# Fitting a minibinder to a formyltransferase family protein

A tryptophan on a helix marks one end of this site on a formyltransferase family protein from Xenorhabdus. The starting minibinder lays two helices against the target's helical surface and pairs a strand with a neighbouring target strand. Every structure and outcome here is computed rather than measured.

Target sequence: MAPFWLNHFEKKIVNAHSAVLPYARGMYAIEQLTATGNKDAVERAAGATLHYVDTGIDTGAIIERKKLLSLWSLETIWAVKGESYLLAFELMKDYLERSKPFNFIDTLSVEYGTDSPLFTSKTFMDKVKRQAEYCFLKMKGI

Starting binder: MSQLERLKEAARRQREAAARGADALEEAERGEIPPESSDGDERFRFDPRRGRFSLILLPEDER

The predicted pose of the binder on its target:
């Protein structure tokens, strides 16, 4: 766990999140968004985001985002989560490799508030997991 | 093993578990232990439930 003094400065922590911010925040974000049945929302949110941490949940300045271009070729929502996890790793790897050369990384600001749902672990029950599986296949036309 | 290699392996385990389905992914998430940094502090963390990696920047990392 990070010492609290490191969290006092907003640019002391970098996250790589396995969804495109601001379109899906929090825990199990892409899975729970998929369970809503909103295909357009999932298309916007599928991918990963590298961002600085501030005092909010997944609200810090965005360094880079990448969309999951293979979204609809994947077999299950769980495969989507797995590929999104790998994409988040790639963003962190690129950041670490970039920071070894003496580079300044500019920050992009993204306004949050609209179409920026926040998901928690309290809602990720078995019913929601089954709904995410069903909705994803329906979105693919299977 | 470097921090990047530990991260890559954790990410690959999660993707492999995801291919087996929701129950396997949850089992892998419960079994993951965050890799320790080469410095002996918790500079580097991952949280599979949030699907995120975190890096604590040190002053040397910002030069």
């Amino acid at each position: 766990m990070a010492p609290f003094w490191l969290n006092h400065f907003e640019k002391k922590i970098v996250n790589a999140h396995s969804a495109v911010l601001p379109y899906a925040r929090g825990m199990y974000a892409i899975e729970q968004l998929t369970a809503t049945g909103n295909k357009d929302a999932v298309e916007r949110a599928a991918g990963a985001t590298l961002h600085y941490v501030d005092t909010g949940i997944d609200t810090g300045a965005i360094i880079e985002r990448k969309k999951l271009l293979s979204l609809w070729s994947l077999e299950t929502i769980w495969a989507v989560k797995g590929e999104s996890y790998l994409l988040a790793f790639e963003l962190m790897k690129d950041y670490l490799e970039r920071s070894k050369p003496f580079n300044f990384i500019d920050t992009l600001s993204v306004e949050y508030g609209t179409d920026s749902p926040l998901f928690t672990s309290k809602t990720f029950m078995d019913k929601v997991k089954r709904q995410a599986e069903y909705c994803f296949l329906k979105m693919k036309g299977i | 093993m470097s921090q990047l290699e530990r991260l890559k392996e954790a990410a690959r385990r999660q993707r492999e578990a995801a291919a087996r389905g929701a129950d396997a992914l949850e089992e892998a998430e419960r079994g993951e232990i965050p890799p320790e940094s080469s410095d002996g502090d918790e500079r580097f963390r991952f949280d599979p439930r949030r699907g995120r990696f975190s890096l604590i920047l040190l002053p040397e990392d910002e030069r």

Each candidate alters the running best, initially the starting binder. Replacements carry forward only where stated.

## 1. Position 21

The first replacement is G to L at position 21, a loop glycine that grazes target W78. The prediction is a regression from the running best. No reliable pose emerges; the loop may need glycine's flexibility or lack room for leucine.

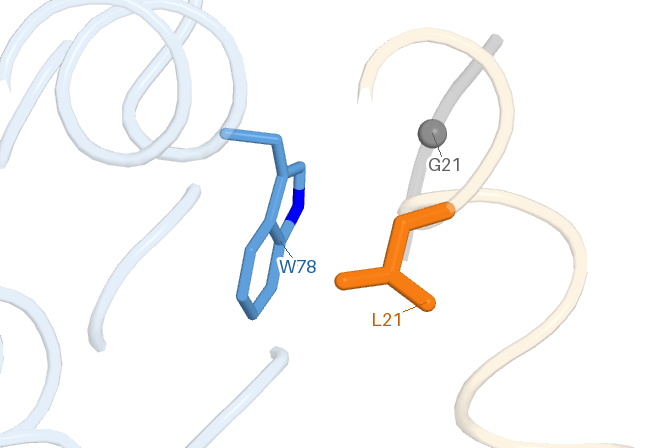
G to L at position 21, overlaid on the earlier pose near target W78, with the old residue gray, the new orange and the target blue. Each close-up shows one of several predicted models, with close polar atoms joined by dashes; the text goes by what most predictions agree on, which may be fewer bonds.

## 2. Positions 15 and 51

R to I at position 15 accompanies G to W at position 51. Binder R15 touches target G82 and L86 and forms a salt bridge with E83, while binder G51 hydrogen-bonds to target S18. The pair is expected to weaken binding. Its placement is uncertain, and either lost charge or added bulk could be responsible.

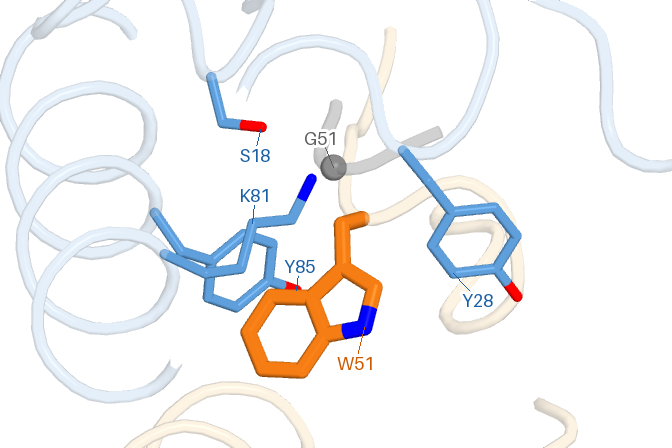
G to W at position 51, with target S18, Y28, K81 and Y85.

## 3. Position 57

L to P at position 57 alters a strand residue that pairs with target K12's backbone and touches V14 and Y95. Should it be adopted, the target is predicted to be held about equally tightly. Proline cannot donate a backbone hydrogen bond, but its contacts with target K11, K12, I13 and F102 may compensate.

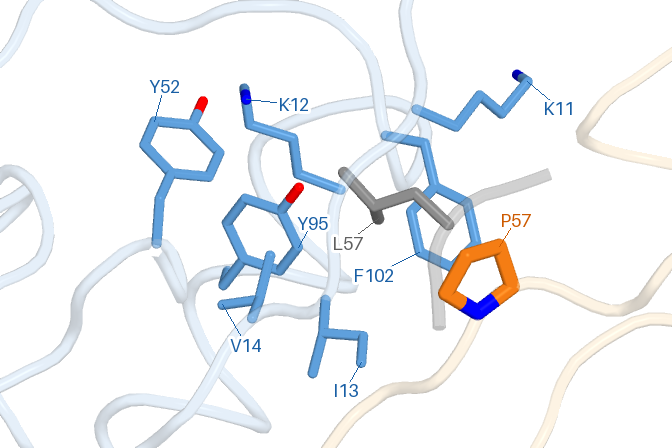
L to P at position 57, with target K11, K12, I13, V14, Y95 and F102.

## 4. Position 22

A to G at position 22 trims a second-helix residue resting on target W78. In the model, this variant performs on par with the running best. Glycine only brushes W78, and binder L25 shifts from W78 to target K81, suggesting that the alanine contact is dispensable.

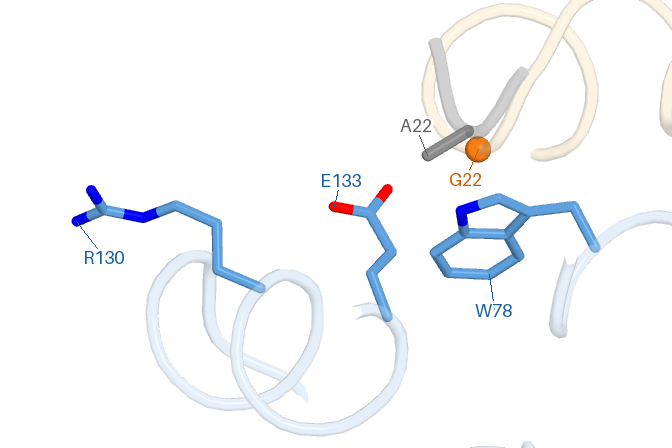
A to G at position 22, with target W78, R130 and E133.

## 5. Position 18

A to G at position 18 trims a first-helix residue that also rests on target W78. The computed result is an improvement on the running best, and it carries forward. Glycine's backbone hydrogen-bonds to target T76, and binder A11 reaches target L86, although binder L25 leaves W78. Removing the methyl group may let the helix settle closer.

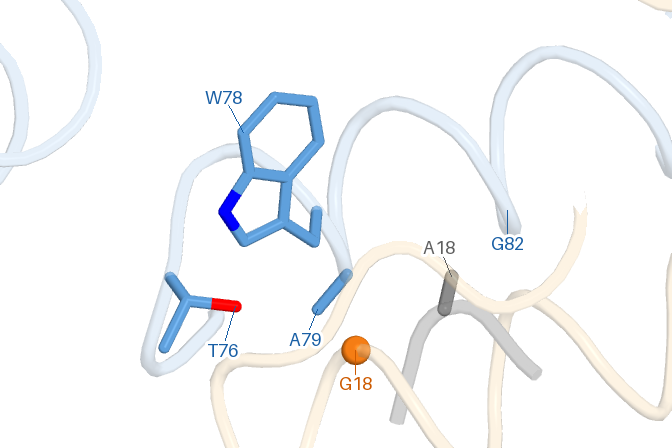
A to G at position 18, with target T76, W78, A79 and G82.

## 6. Position 15

R to Y at position 15 removes the arginine lying against target G82, E83 and L86. It is expected to weaken binding greatly. No dependable pose results, plausibly because a rigid, neutral ring cannot reproduce the salt bridge to E83.

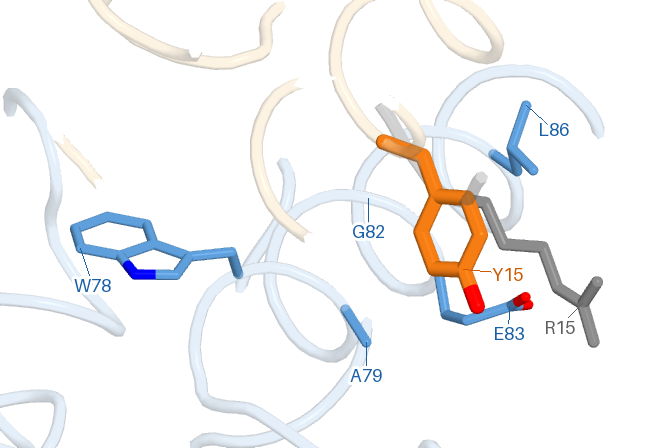
R to Y at position 15, with target G82, E83 and L86.

## 7. Position 18

G to F at position 18 replaces the glycine bonded to target T76. With this replacement, the target is predicted to be held more weakly. The binder's placement is unresolved, but a ring probably crowds the space where the helices meet.

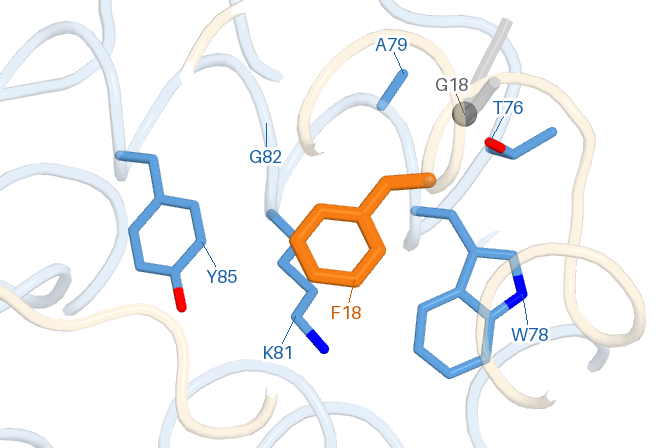
G to F at position 18, overlaid on the earlier pose near target T76, W78 and A79.

## 8. Positions 23 and 26

D to N at position 23 joins E to D at position 26. Binder D23 touches target W78 and pairs with K81; binder E26 pairs with target K129, near the like-charged D126. This variant performs worse than the running best in prediction and lacks a trustworthy pose. Neutralizing one acid and shortening the other may compromise their salt bridges.

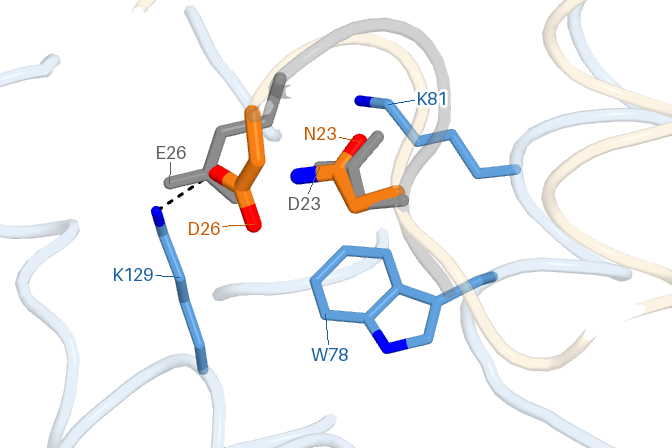
D to N at position 23 and E to D at position 26, with target W78, K81 and K129.

## 9. Positions 18 and 51

G to V at position 18 and G to T at position 51 replace glycines bonded to target T76 and S18, respectively. The prediction is a large regression, with no settled pose. Both new side chains branch near the backbone, so either could obstruct a close approach.

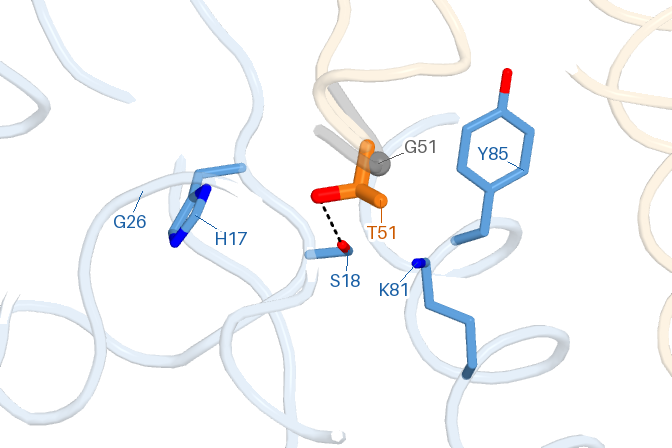
G to T at position 51, with target H17, S18 and G26.

## 10. Position 55

L to D at position 55 changes a strand residue that pairs with target V14's backbone and nestles against M92, Y95 and L96. It is expected to weaken binding sharply. No convincing complex emerges, probably because burying a carboxylate among hydrophobic side chains is costly.

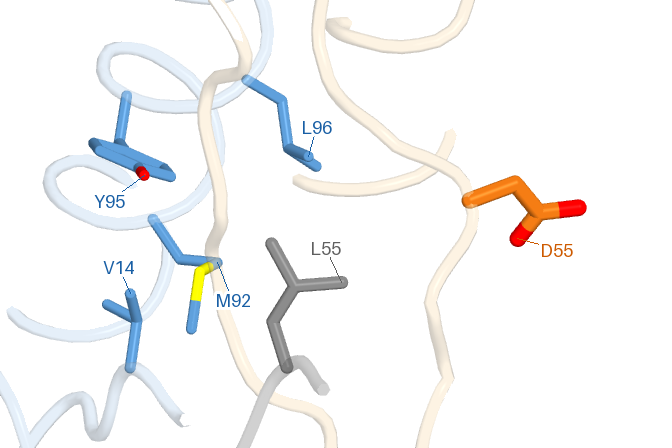
L to D at position 55, overlaid on the earlier pose near target V14, M92, Y95 and L96.

## 11. Position 11

A to E at position 11 enlarges a first-helix residue tucked against target Y85 and L86. Should it be adopted, the predicted hold on the target is far weaker. The pose is uncertain; glutamate is likely too large or too polar for this spot.

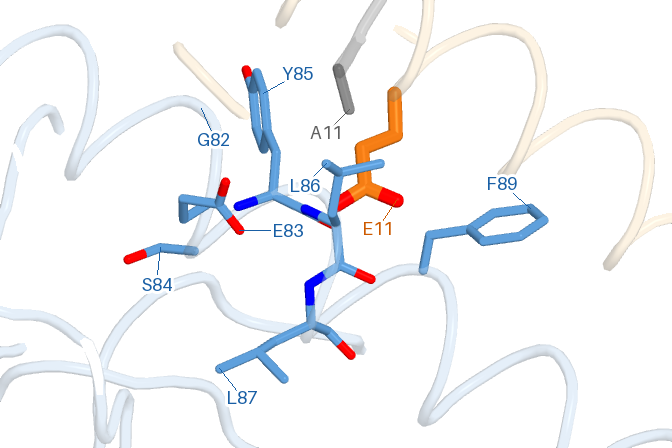
A to E at position 11, overlaid on the earlier pose near target Y85, L86 and F89.

## 12. Position 19

A to G at position 19 trims a helical residue that skims target A79. The modelled variant fares worse than the running best and has no reliable pose. So slight a contact hardly explains this, though glycine may destabilize the helix itself.

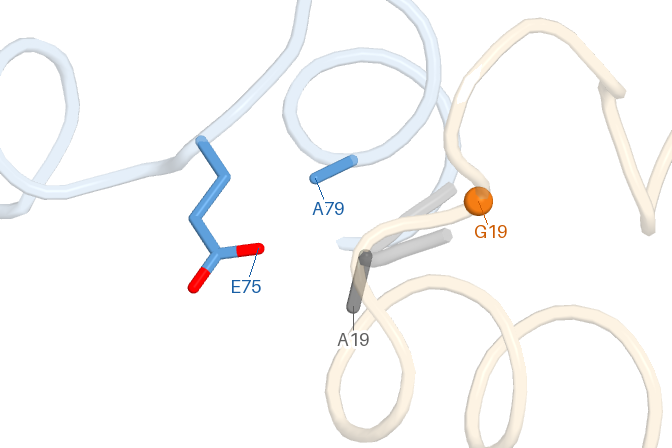
A to G at position 19, overlaid on the earlier pose near target E75 and A79.

## 13. Position 42

E to Y at position 42 changes a strand residue with no persistent target contact. The prediction is an improvement on the running best, and it carries forward. Tyrosine lies against target P101 and F102, apparently extending the hydrophobic interface. Binder L55 and I56 gain target F102 and I13, respectively, while binder L57 loses target V14.

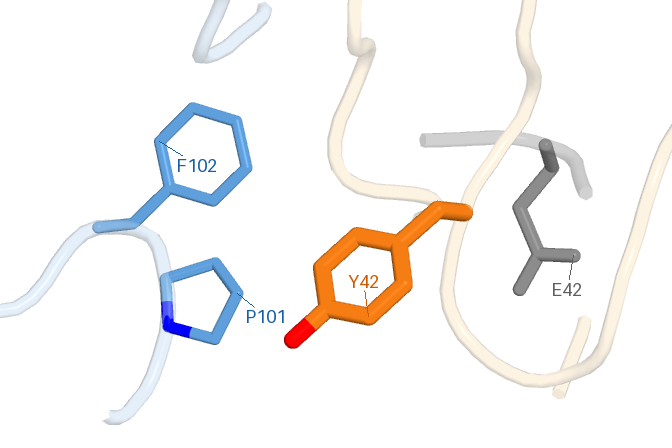
E to Y at position 42, with the earlier binder overlaid on the new pose near target P101 and F102.

## 14. Positions 23 and 50

D to V at position 23 accompanies R to H at position 50. The aspartate contacts target W78 and K81, and the arginine rests on target M27. Together the replacements are expected to weaken binding greatly. Histidine hydrogen-bonds to target G26 and D58, but valine finds no steady partner. Losing the K81 salt bridge may matter, though neither replacement is tested alone.

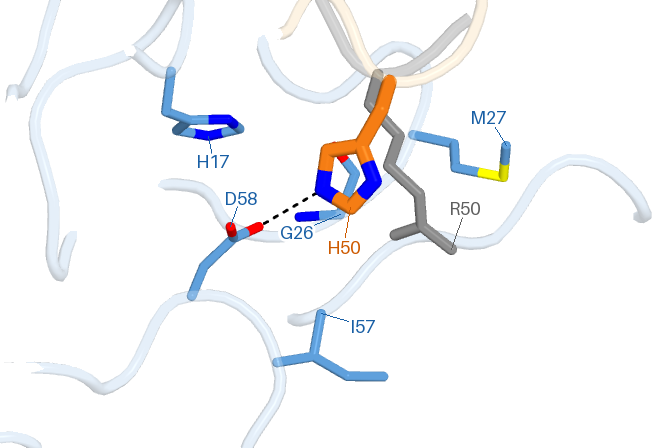
R to H at position 50, with target G26, M27 and D58.

## 15. Positions 8 and 14

K to L at position 8 joins Q to V at position 14. Binder K8 touches target L86 and F89 and forms a salt bridge with E90; binder Q14 hydrogen-bonds to target W78's backbone and touches K81, G82 and Y85. With both adopted, the target is predicted to be held far more tightly, and they carry forward.

Leucine meets target F89 and K93, and valine meets Y85. Binder L7 and A11 gain target F89, and binder R12 gains target L86. Better hydrophobic packing along the helix may outweigh the lost polar contacts, including binder G18's bond to target T76. The credit belongs to the pair.

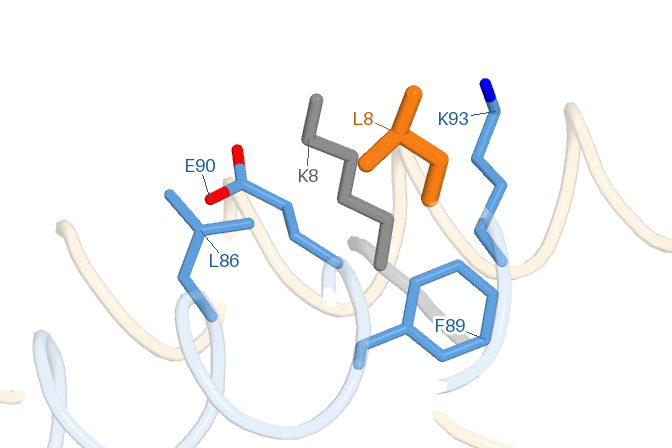
K to L at position 8, with target L86, F89, E90 and K93.

## 16. Positions 14 and 44

V to Y at position 14 accompanies F to M at position 44. The valine touches target Y85, and the phenylalanine covers target M92 and L96. In prediction, this variant performs far worse than the running best. Tyrosine retains Y85, but methionine scarcely reaches L96, and binder L4 and L8 lose target K93. A displaced helix, thinner strand packing or both could explain the decline.

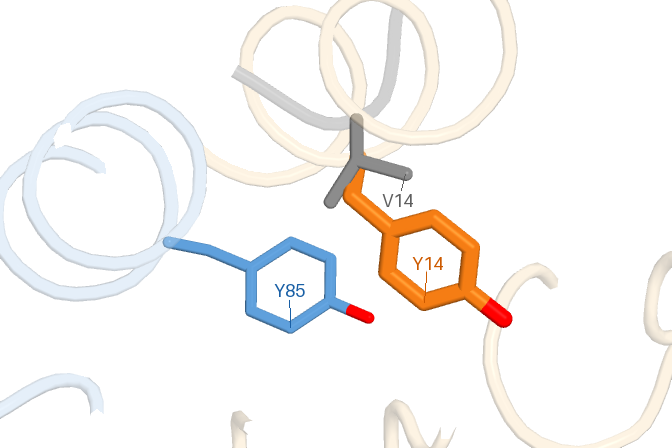
V to Y at position 14, with target Y85.

## 17. Position 49

R to K at position 49 alters a loop residue that touches target Y28, pairs with its backbone and hydrogen-bonds to target S121. The prediction is essentially no change, so the running best stands. Lysine loses S121 but keeps both Y28 contacts, which may matter more; binder E26 also gains a salt bridge to target K129.

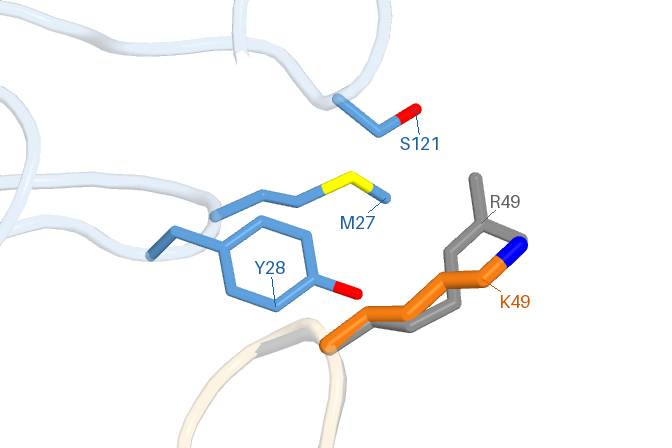
R to K at position 49, with target M27, Y28 and S121.

## What the target wants

The best design overall is candidate 15, combining L8, V14, G18 and Y42. It is predicted to bind far better than the start, with a confidently modelled interface.

Final binder: MSQLERLLEAARRVREAGARGADALEEAERGEIPPESSDGDYRFRFDPRRGRFSLILLPEDER

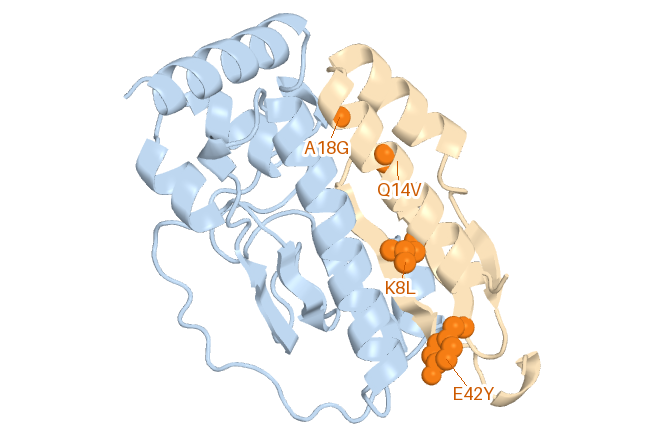
The final complex, with the target pale blue, the binder pale orange and side chains that differ from the start as orange spheres.

The predictions favor a hydrophobic helix face, with binder L4, L7, L8, A11 and V14 covering the target surface from Y85 to L96. Beside it, binder G51, F53, L55 and L57 pair with the target backbone, while Y42, F44 and L55 cover the patch formed by target M92, L96 and F102. The models also favor arginine at binder position 15, facing target E83, glycine at 18 and 21, and alanine at 19.

They argue against acids at binder positions 11 and 55 and bulk at 18 or 21. Less certainly, because the evidence comes from paired replacements, they favor leaving binder D23, F44 and G51 unchanged.